# Shaping a helical minibinder against a YdhG-like protein

The site on this YdhG-like domain-containing protein posed a mixed chemical problem. Aromatic side chains on its strands and loops lay among acidic and basic residues, so a binder had to cover greasy surface without stranding charges. The structures and binding changes described here all came from computer prediction, not from experiment.

Target sequence: MRNTQATEFKAVHEFLDYLPADELEIVVFLRQIILECMPDCKEKLAYNVPFYYRHSRICFIWPATIPWEKISKGVAIGFCKGDSLLDETFVSAKFTFNSVKEIDVAFVKQKIQEAILIDEKIVKARRRKIQ

Starting binder, 91 residues: SRLLRALIEAARRLVVVLEDAGRHYPARFFEKLLKKLERRASGEEDEEDDEDEDDYLFDLHAAENMAEIIAEEEGIEEAERFAEAARRLRQ

This is the structural model for those sequences.
């Protein structure tokens, strides 16, 4: 039963309360960066971790303690958008940190802004197909 | 569409086995996914209006990953069969 998550979290605070202190510190720091970049975004749990939405999923925070993403240590921030309009990649990018000191804030903000731009391009492309 | 139906069948079997094993949260996860897959297979949902294709593909990735972990850690054959079906659909 070691990798099977036993409890479904009902809210973000339950997710935060579940984490060991070292992961919690990183999660809170990343969450602050995300909310600074996207103050109006929707924060929802999926797979027992928080996802951040504008028109669609922008990014997520995944600590190693929450199974099923196969993160062995630390906390990842992952980006849900490949740039399919530029035909570069579909696969979401993940960046894993083992401490707050490892977090390059400018780099993380840049990746969030790139994902926002991709999300907007996808919406515009859909509107043109529907016309 | 044959690959999607195979995945749906694998998901149905996995839900039953997980519930019988008392694994209620994983079972609920695959049950929710199963409903999404069934809507997609029926053709009734407008995927362009309701949901981003990247979000759907991420959900399949996450489900494949969960099934692989369950198969490895618990030895549940239905989880391995689901993961195989998901890999085939992804390709």
């Amino acid at each position: 039963m070691r990798n099977t998550q036993a409890t479904e979290f009902k809210a973000v605070h339950e997710f935060l309360d579940y984490l060991p202190a070292d992961e919690l510190e990183i999660v809170v720091f990343l969450r602050q960066i995300i909310l600074e970049c996207m103050p109006d975004c929707k924060e929802k749990l999926a797979y027992n971790v928080p996802f951040y939405y504008r028109h669609s999923r922008i990014c997520f925070i995944w600590p190693a303690t929450i199974p099923w993403e196969k993160i062995s240590k630390g906390v990842a921030i992952g980006f849900c958008k490949g740039d399919s309009l530029l035909d570069e990649t579909f696969v979401s990018a993940k960046f894993t940190f083992n401490s707050v000191k490892e977090i390059d804030v400018a780099f993380v903000k840049q990746k969030i802004q790139e994902a926002i731009l991709i999300d907007e391009k996808i919406v515009k492309a859909r509107r043109r197909k529907i016309q | 569409s044959r690959l999607l139906r195979a995945l749906i069948e694998a998901a149905r079997r996995l839900v039953v086995v997980l519930e019988d094993a008392g694994r209620h949260y994983p079972a609920r996860f695959f049950e929710k996914l199963l409903k999404k897959l069934e809507r997609r297979a029926s053709g009734e949902e407008d995927e362009e209006d309701d949901e981003d294709e990247d979000d759907y593909l991420f959900d399949l990735h996450a489900a494949e990953n969960m099934a692989e972990i369950i198969a490895e850690e618990e030895g549940i054959e239905e989880a391995e069969r689901f993961a195989e079906a998901a890999r085939r659909l992804r390709q």

The binder presented its second and third helices to the target. A script chose the swaps, and each variant was built on and compared with the incumbent, the best design up to that point.

## Y25Q/D49Y/E68Y

Binder Tyr25 lay against target Gln5, Glu8, Asn48 and Trp68, Asp49 had no steady partner, and Glu68 paired with target Lys70. The calculation strongly disfavored the variant and gave no reliable pose. Losing the ring or the salt bridge could have been responsible.

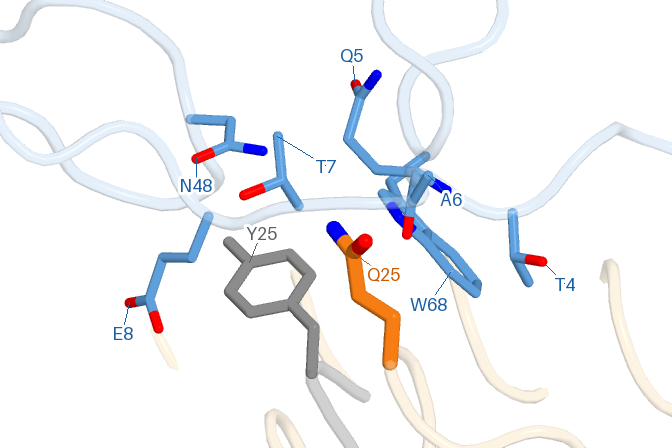
Y25Q near target Gln5, Glu8, Asn48 and Trp68, with the old side chain gray, the new one orange and target residues blue. The close-ups each come from a single predicted structure, whose polar contacts are dashed; the text goes by what most predictions agree on, which may be fewer bonds.

## Y25R/P26A

Here Tyr25 changed along with its neighbor Pro26, which rested on target Trp68. Computed binding fell steeply, and the binder could not be placed with confidence. Arginine might have suited target Glu8 by charge, but the two rings probably supplied a shape these swaps could not.

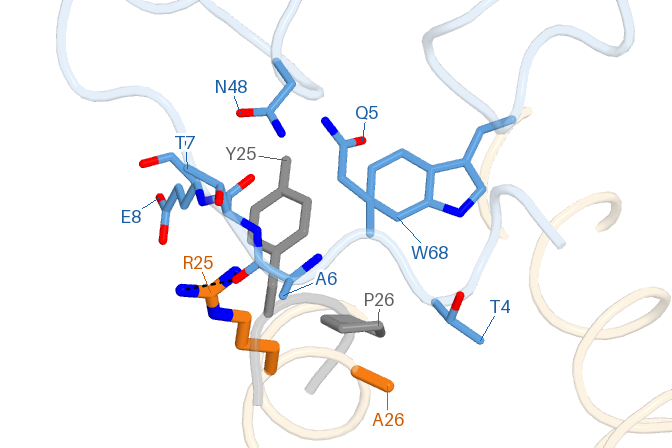
Y25R/P26A beside target Gln5, Glu8, Asn48 and Trp68.

## Y25A/D55A/H61F

Besides Tyr25, this variant replaced Asp55, which engaged target Arg57 and Lys81, and His61, which hydrogen-bonded to target Glu69. It was predicted to bind far worse, with no trustworthy pose. Suspicion of position 25 grew, although polar contacts had been removed too.

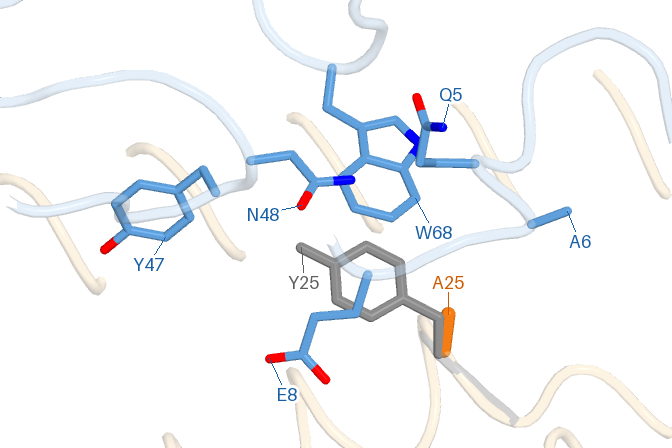
Y25A, overlaid on the earlier design's pose, near target Gln5, Tyr47, Asn48 and Trp68.

## E48R/E73I

The backbone of binder Glu48 hydrogen-bonded to target Arg126, while Glu73 grazed target Asn3. Predicted binding was essentially unchanged, and the starting design remained the incumbent. Ile73 leaned on target Arg2, but Arg48 found no lasting partner and Pro26 left target Trp68, so gains and losses may have cancelled.

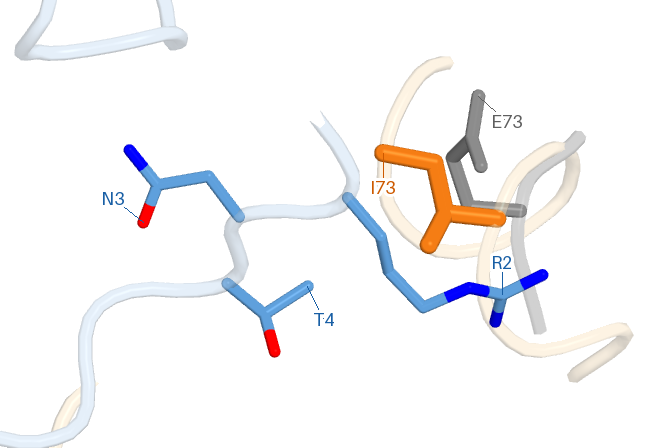
E73I next to target Arg2, Asn3 and Thr4.

## E53T/D59E/E72D

Binder Asp59 hydrogen-bonded to target Tyr47 and paired with Arg57; Glu53 and Glu72 had no steady contacts. Predicted binding was sharply reduced, and the pose became uncertain. An extra methylene may have misplaced the carboxylate at 59, though threonine and aspartate also suit helices less well than glutamate.

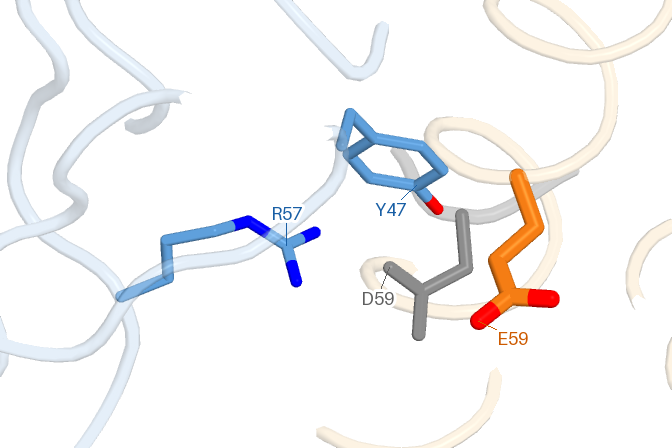
D59E with target Tyr47 and Arg57.

## R23L/F58M/A62M

Binder Arg23 brushed target Thr4, Phe58 sat against target Tyr47, Phe51 and Phe60, and Ala62 touched Tyr47. The variant was predicted to bind far better and became the incumbent. Leu23 met target Gln5, Met58 contacted Tyr47, Phe51, Arg57 and Phe90, and Met62 reached beyond Tyr47 to Trp62 and Trp68. Flexible methionines plausibly filled the space between these aromatics, although no swap was tested alone.

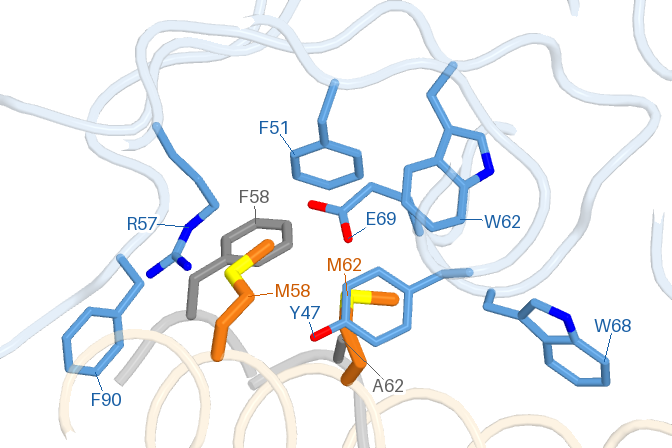
F58M/A62M among target Tyr47, Phe51, Trp62, Trp68 and Phe90.

## L57Q/H61R/E74H

In the new incumbent, Leu57 had no steady contact, His61 skimmed target Glu69, and Glu74 engaged target Arg2 and Thr4. Computed binding went up, and all three swaps were kept. Arg61 formed a salt bridge with Glu69 and Gln57 lay on target Phe90. These gains perhaps outweighed the lost pairing with Arg2 and the nearness of Arg61 to positive target Lys94.

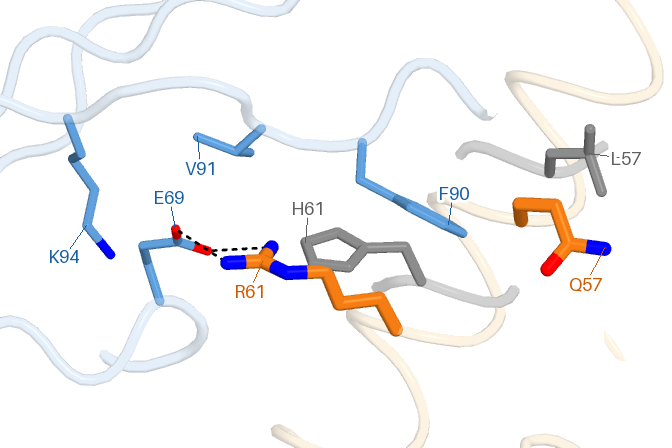
H61R/L57Q near target Glu69, Phe90 and Lys94.

## H24V/A67G

Binder His24 only grazed target Thr4, and Ala67 had no regular partner. The calculation favored the pair, which was carried forward. Val24 just reached target Ala6 and Gly67 held no contact, so neither explained the gain directly. Subtle reseating was possible, since Met58 picked up target Phe60, Asp55 settled against Arg57, and Arg61 cleared Lys94.

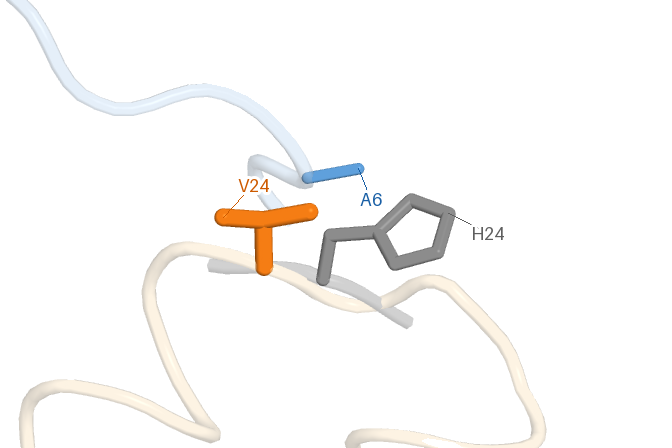
H24V beside target Ala6.

## R28S/D54R/M66Q

Binder Arg28 and Asp54 formed salt bridges with target Glu8 and Lys81, respectively, and Met66 covered target Trp68. The swaps were predicted to destabilize the complex. Ser28, Arg54 and Gln66 hydrogen-bonded to target Glu8, the Gly82 backbone and Trp68, but the pose shifted and Met58 left Tyr47. The new bonds apparently did not repay the lost ion pairs and packing.

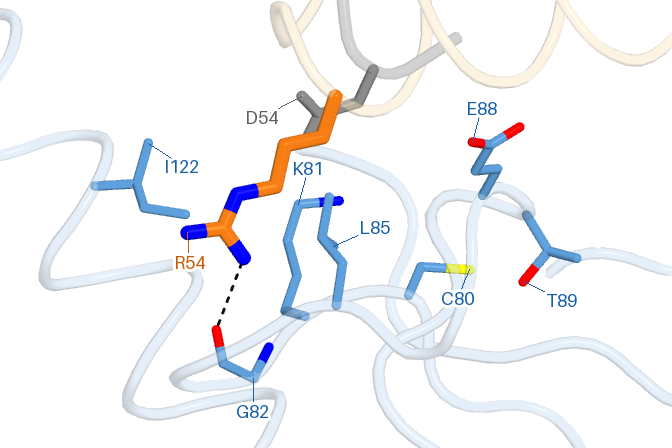
D54R near target Lys81, Gly82 and Ile122.

## F29W/D59V/N65E

Binder Phe29 rested on target Tyr47, Asp59 hydrogen-bonded to it, and Asn65 bonded to the target Trp68 backbone while touching Lys70. Computed binding dropped heavily, and no dependable pose emerged. Valine could not replace the side-chain hydrogen bonding of aspartate, one plausible cause among the three changes.

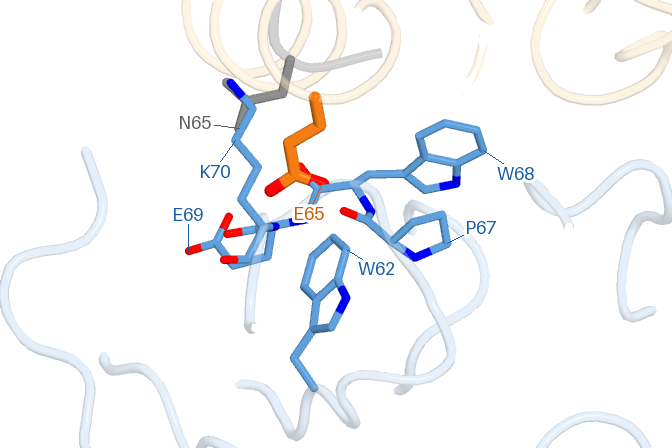
N65E, superposed on the earlier design's pose, near target Trp68, Glu69 and Lys70.

## D55E/N65D/E68K

Binder Asp55 paired with target Arg57, Asn65 held the target Trp68 backbone, and Glu68 paired with Lys70. The variant was predicted to bind worse. Glu55 still touched Arg57 but lost the salt bridge, Asp65 scarcely reached Trp68, and Lys68 disengaged. Both geometry and charge seemed to matter: aspartate, for instance, lacks the hydrogen-bond donor of an asparagine side chain.

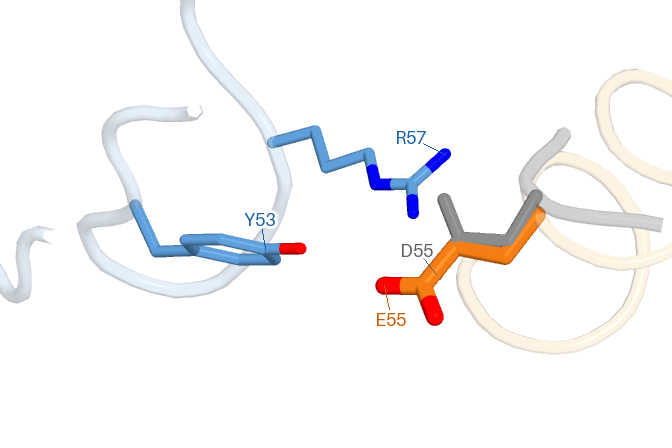
D55E with target Tyr53 and Arg57.

## R28E/D54Q

These swaps replaced the binder's salt-bridge partners for target Glu8 and Lys81. Predicted binding was greatly reduced. Glu28 put negative charge beside Glu8, Gln54 merely lay against target Lys81 and Leu85, and Met58 lost Tyr47. Repulsion could explain why this cost more than the variant with neutral Ser28, though the accompanying swaps differed.

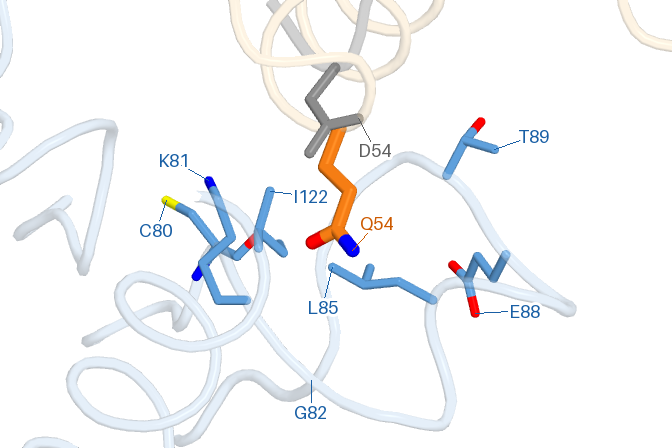
D54Q near target Lys81 and Leu85.

## L23Y/F29W/E68D

Binder Leu23 now only brushed target Thr4, Phe29 lay on Tyr47, and Glu68 paired with Lys70. Computed binding went down. Tyr23 reached target Gln5, while Trp29 and Asp68 retained their predecessors' partners, leaving no obvious local cause. Further off, Met58 lost target Phe60. Trp29 was evidently compatible with a pose, which pointed toward positions 59 or 65 in the earlier F29W variant.

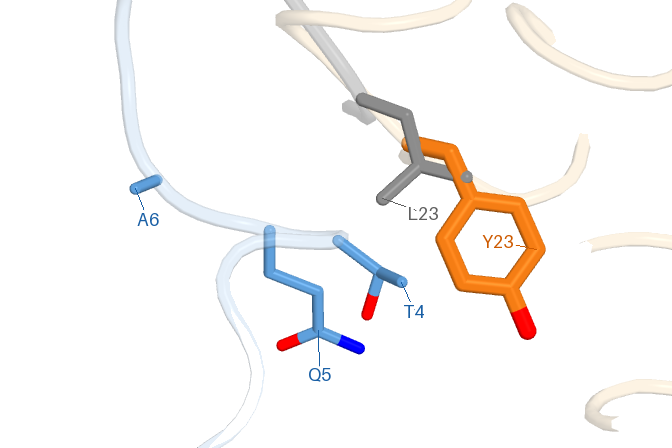
L23Y alongside target Thr4, Gln5 and Ala6.

## L23F/M58I

Leu23, at the rim, changed together with Met58, which nestled among target Tyr47, Phe51, Phe60 and Val91. The calculation disfavored this by a wide margin. Phe23 met target Gln5, but Ile58 contacted only Cys80, and Met62 lost Trp68. A shorter, beta-branched side chain probably could not reach into the aromatic cluster.

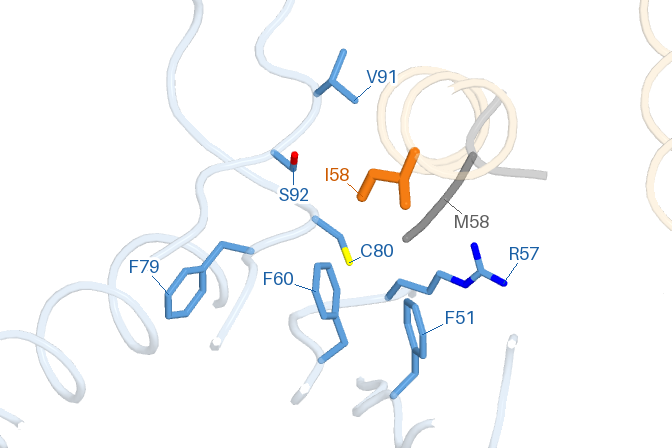
M58I near target Phe51, Phe60, Cys80 and Val91.

## V24A/M58G/M62K

Binder Val24 skimmed target Ala6, Met58 filled the aromatic cluster, and Met62 lay against target Tyr47, Trp62, Trp68 and Glu69. The variant was predicted to bind much worse. Ala24 behaved like valine, Gly58 lost its hold, and Lys62 paired with Glu69 but left Trp68. An ion pair was probably poor compensation for emptying one hydrophobic site and charging another.

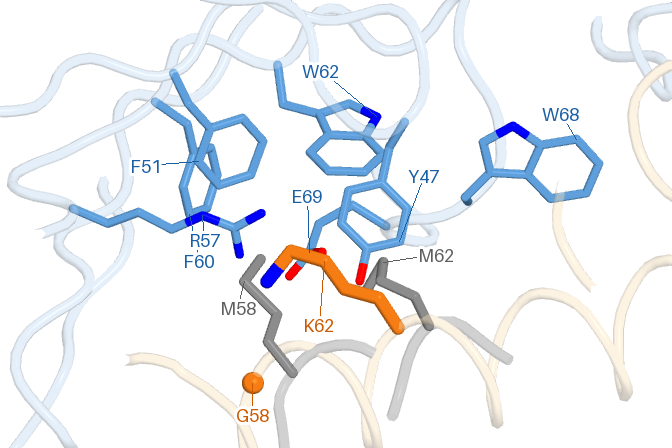
M62K/M58G among target Tyr47, Phe51, Phe60, Trp62, Trp68 and Glu69.

## Y25G/E68R

Binder Tyr25 lay against target Glu8, Tyr47 and Asn48 and hydrogen-bonded to the Ala6 and Tyr47 backbones; Glu68 paired with target Lys70. The swaps were predicted to destabilize the complex severely. Gly25 kept only the backbone bond to Ala6, and Arg68 had no stable partner. As with the earlier replacements at 25, loss of the ring was a likely contributor.

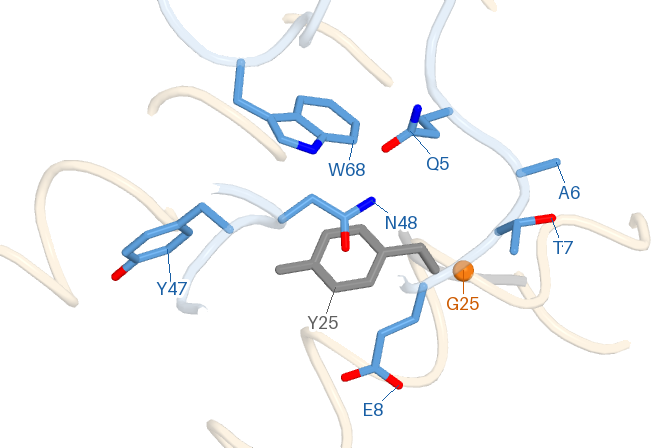
Y25G near target Ala6, Glu8, Tyr47 and Asn48.

## M58V/D59L/M66W

Binder Met58 and Asp59 both engaged target Tyr47, and Met66 rested on target Trp68. Computed binding fell a long way, with no credible pose. Shortening 58 and making 59 nonpolar echoed earlier losses, while the effect of Trp66 could not be separated.

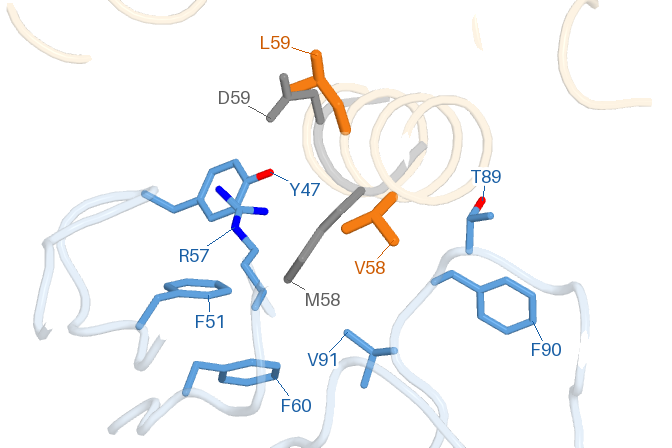
M58V/D59L, placed on the earlier design's pose, near target Tyr47, Phe51, Arg57 and Phe60.

## The resulting design

The best design carried R23L/H24V/L57Q/F58M/H61R/A62M/A67G/E74H. It was predicted to bind far better than the start, with a confidently modelled interface.

Its sequence: SRLLRALIEAARRLVVVLEDAGLVYPARFFEKLLKKLERRASGEEDEEDDEDEDDYQMDLRMAENMGEIIAEEHGIEEAERFAEAARRLRQ

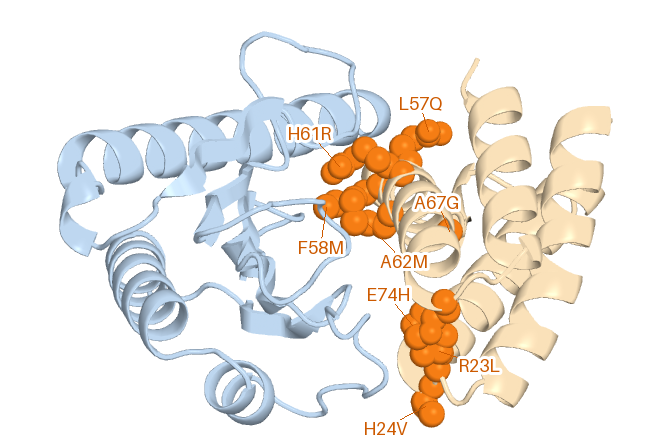
The whole complex, with the target pale blue, the binder pale orange and side chains differing from the start as orange spheres.

## What this target wants

The predictions favored long, flexible, nonpolar side chains at binder positions 58 and 62, fitted against target Tyr47, Phe51, Phe60, Trp62 and Trp68. Binder Tyr25, Phe29 and Asp59 surrounded target Tyr47 with rings and hydrogen bonds, while Pro26, Asn65 and Met66 held target Trp68. Around this core, the favored charges were complementary: binder Arg28 and Arg61 faced target Glu8 and Glu69, and binder Asp54, Asp55 and Glu68 faced target Lys81, Arg57 and Lys70.

The calculation disfavored variants that replaced Tyr25 or Asp59, put a small or beta-branched residue at 58, charged position 62, or reversed the charges at 28, 54 or 68. Because swaps always came in groups, the recurring patterns at 25, 58, 59 and 68 were firmer guidance than any single variant.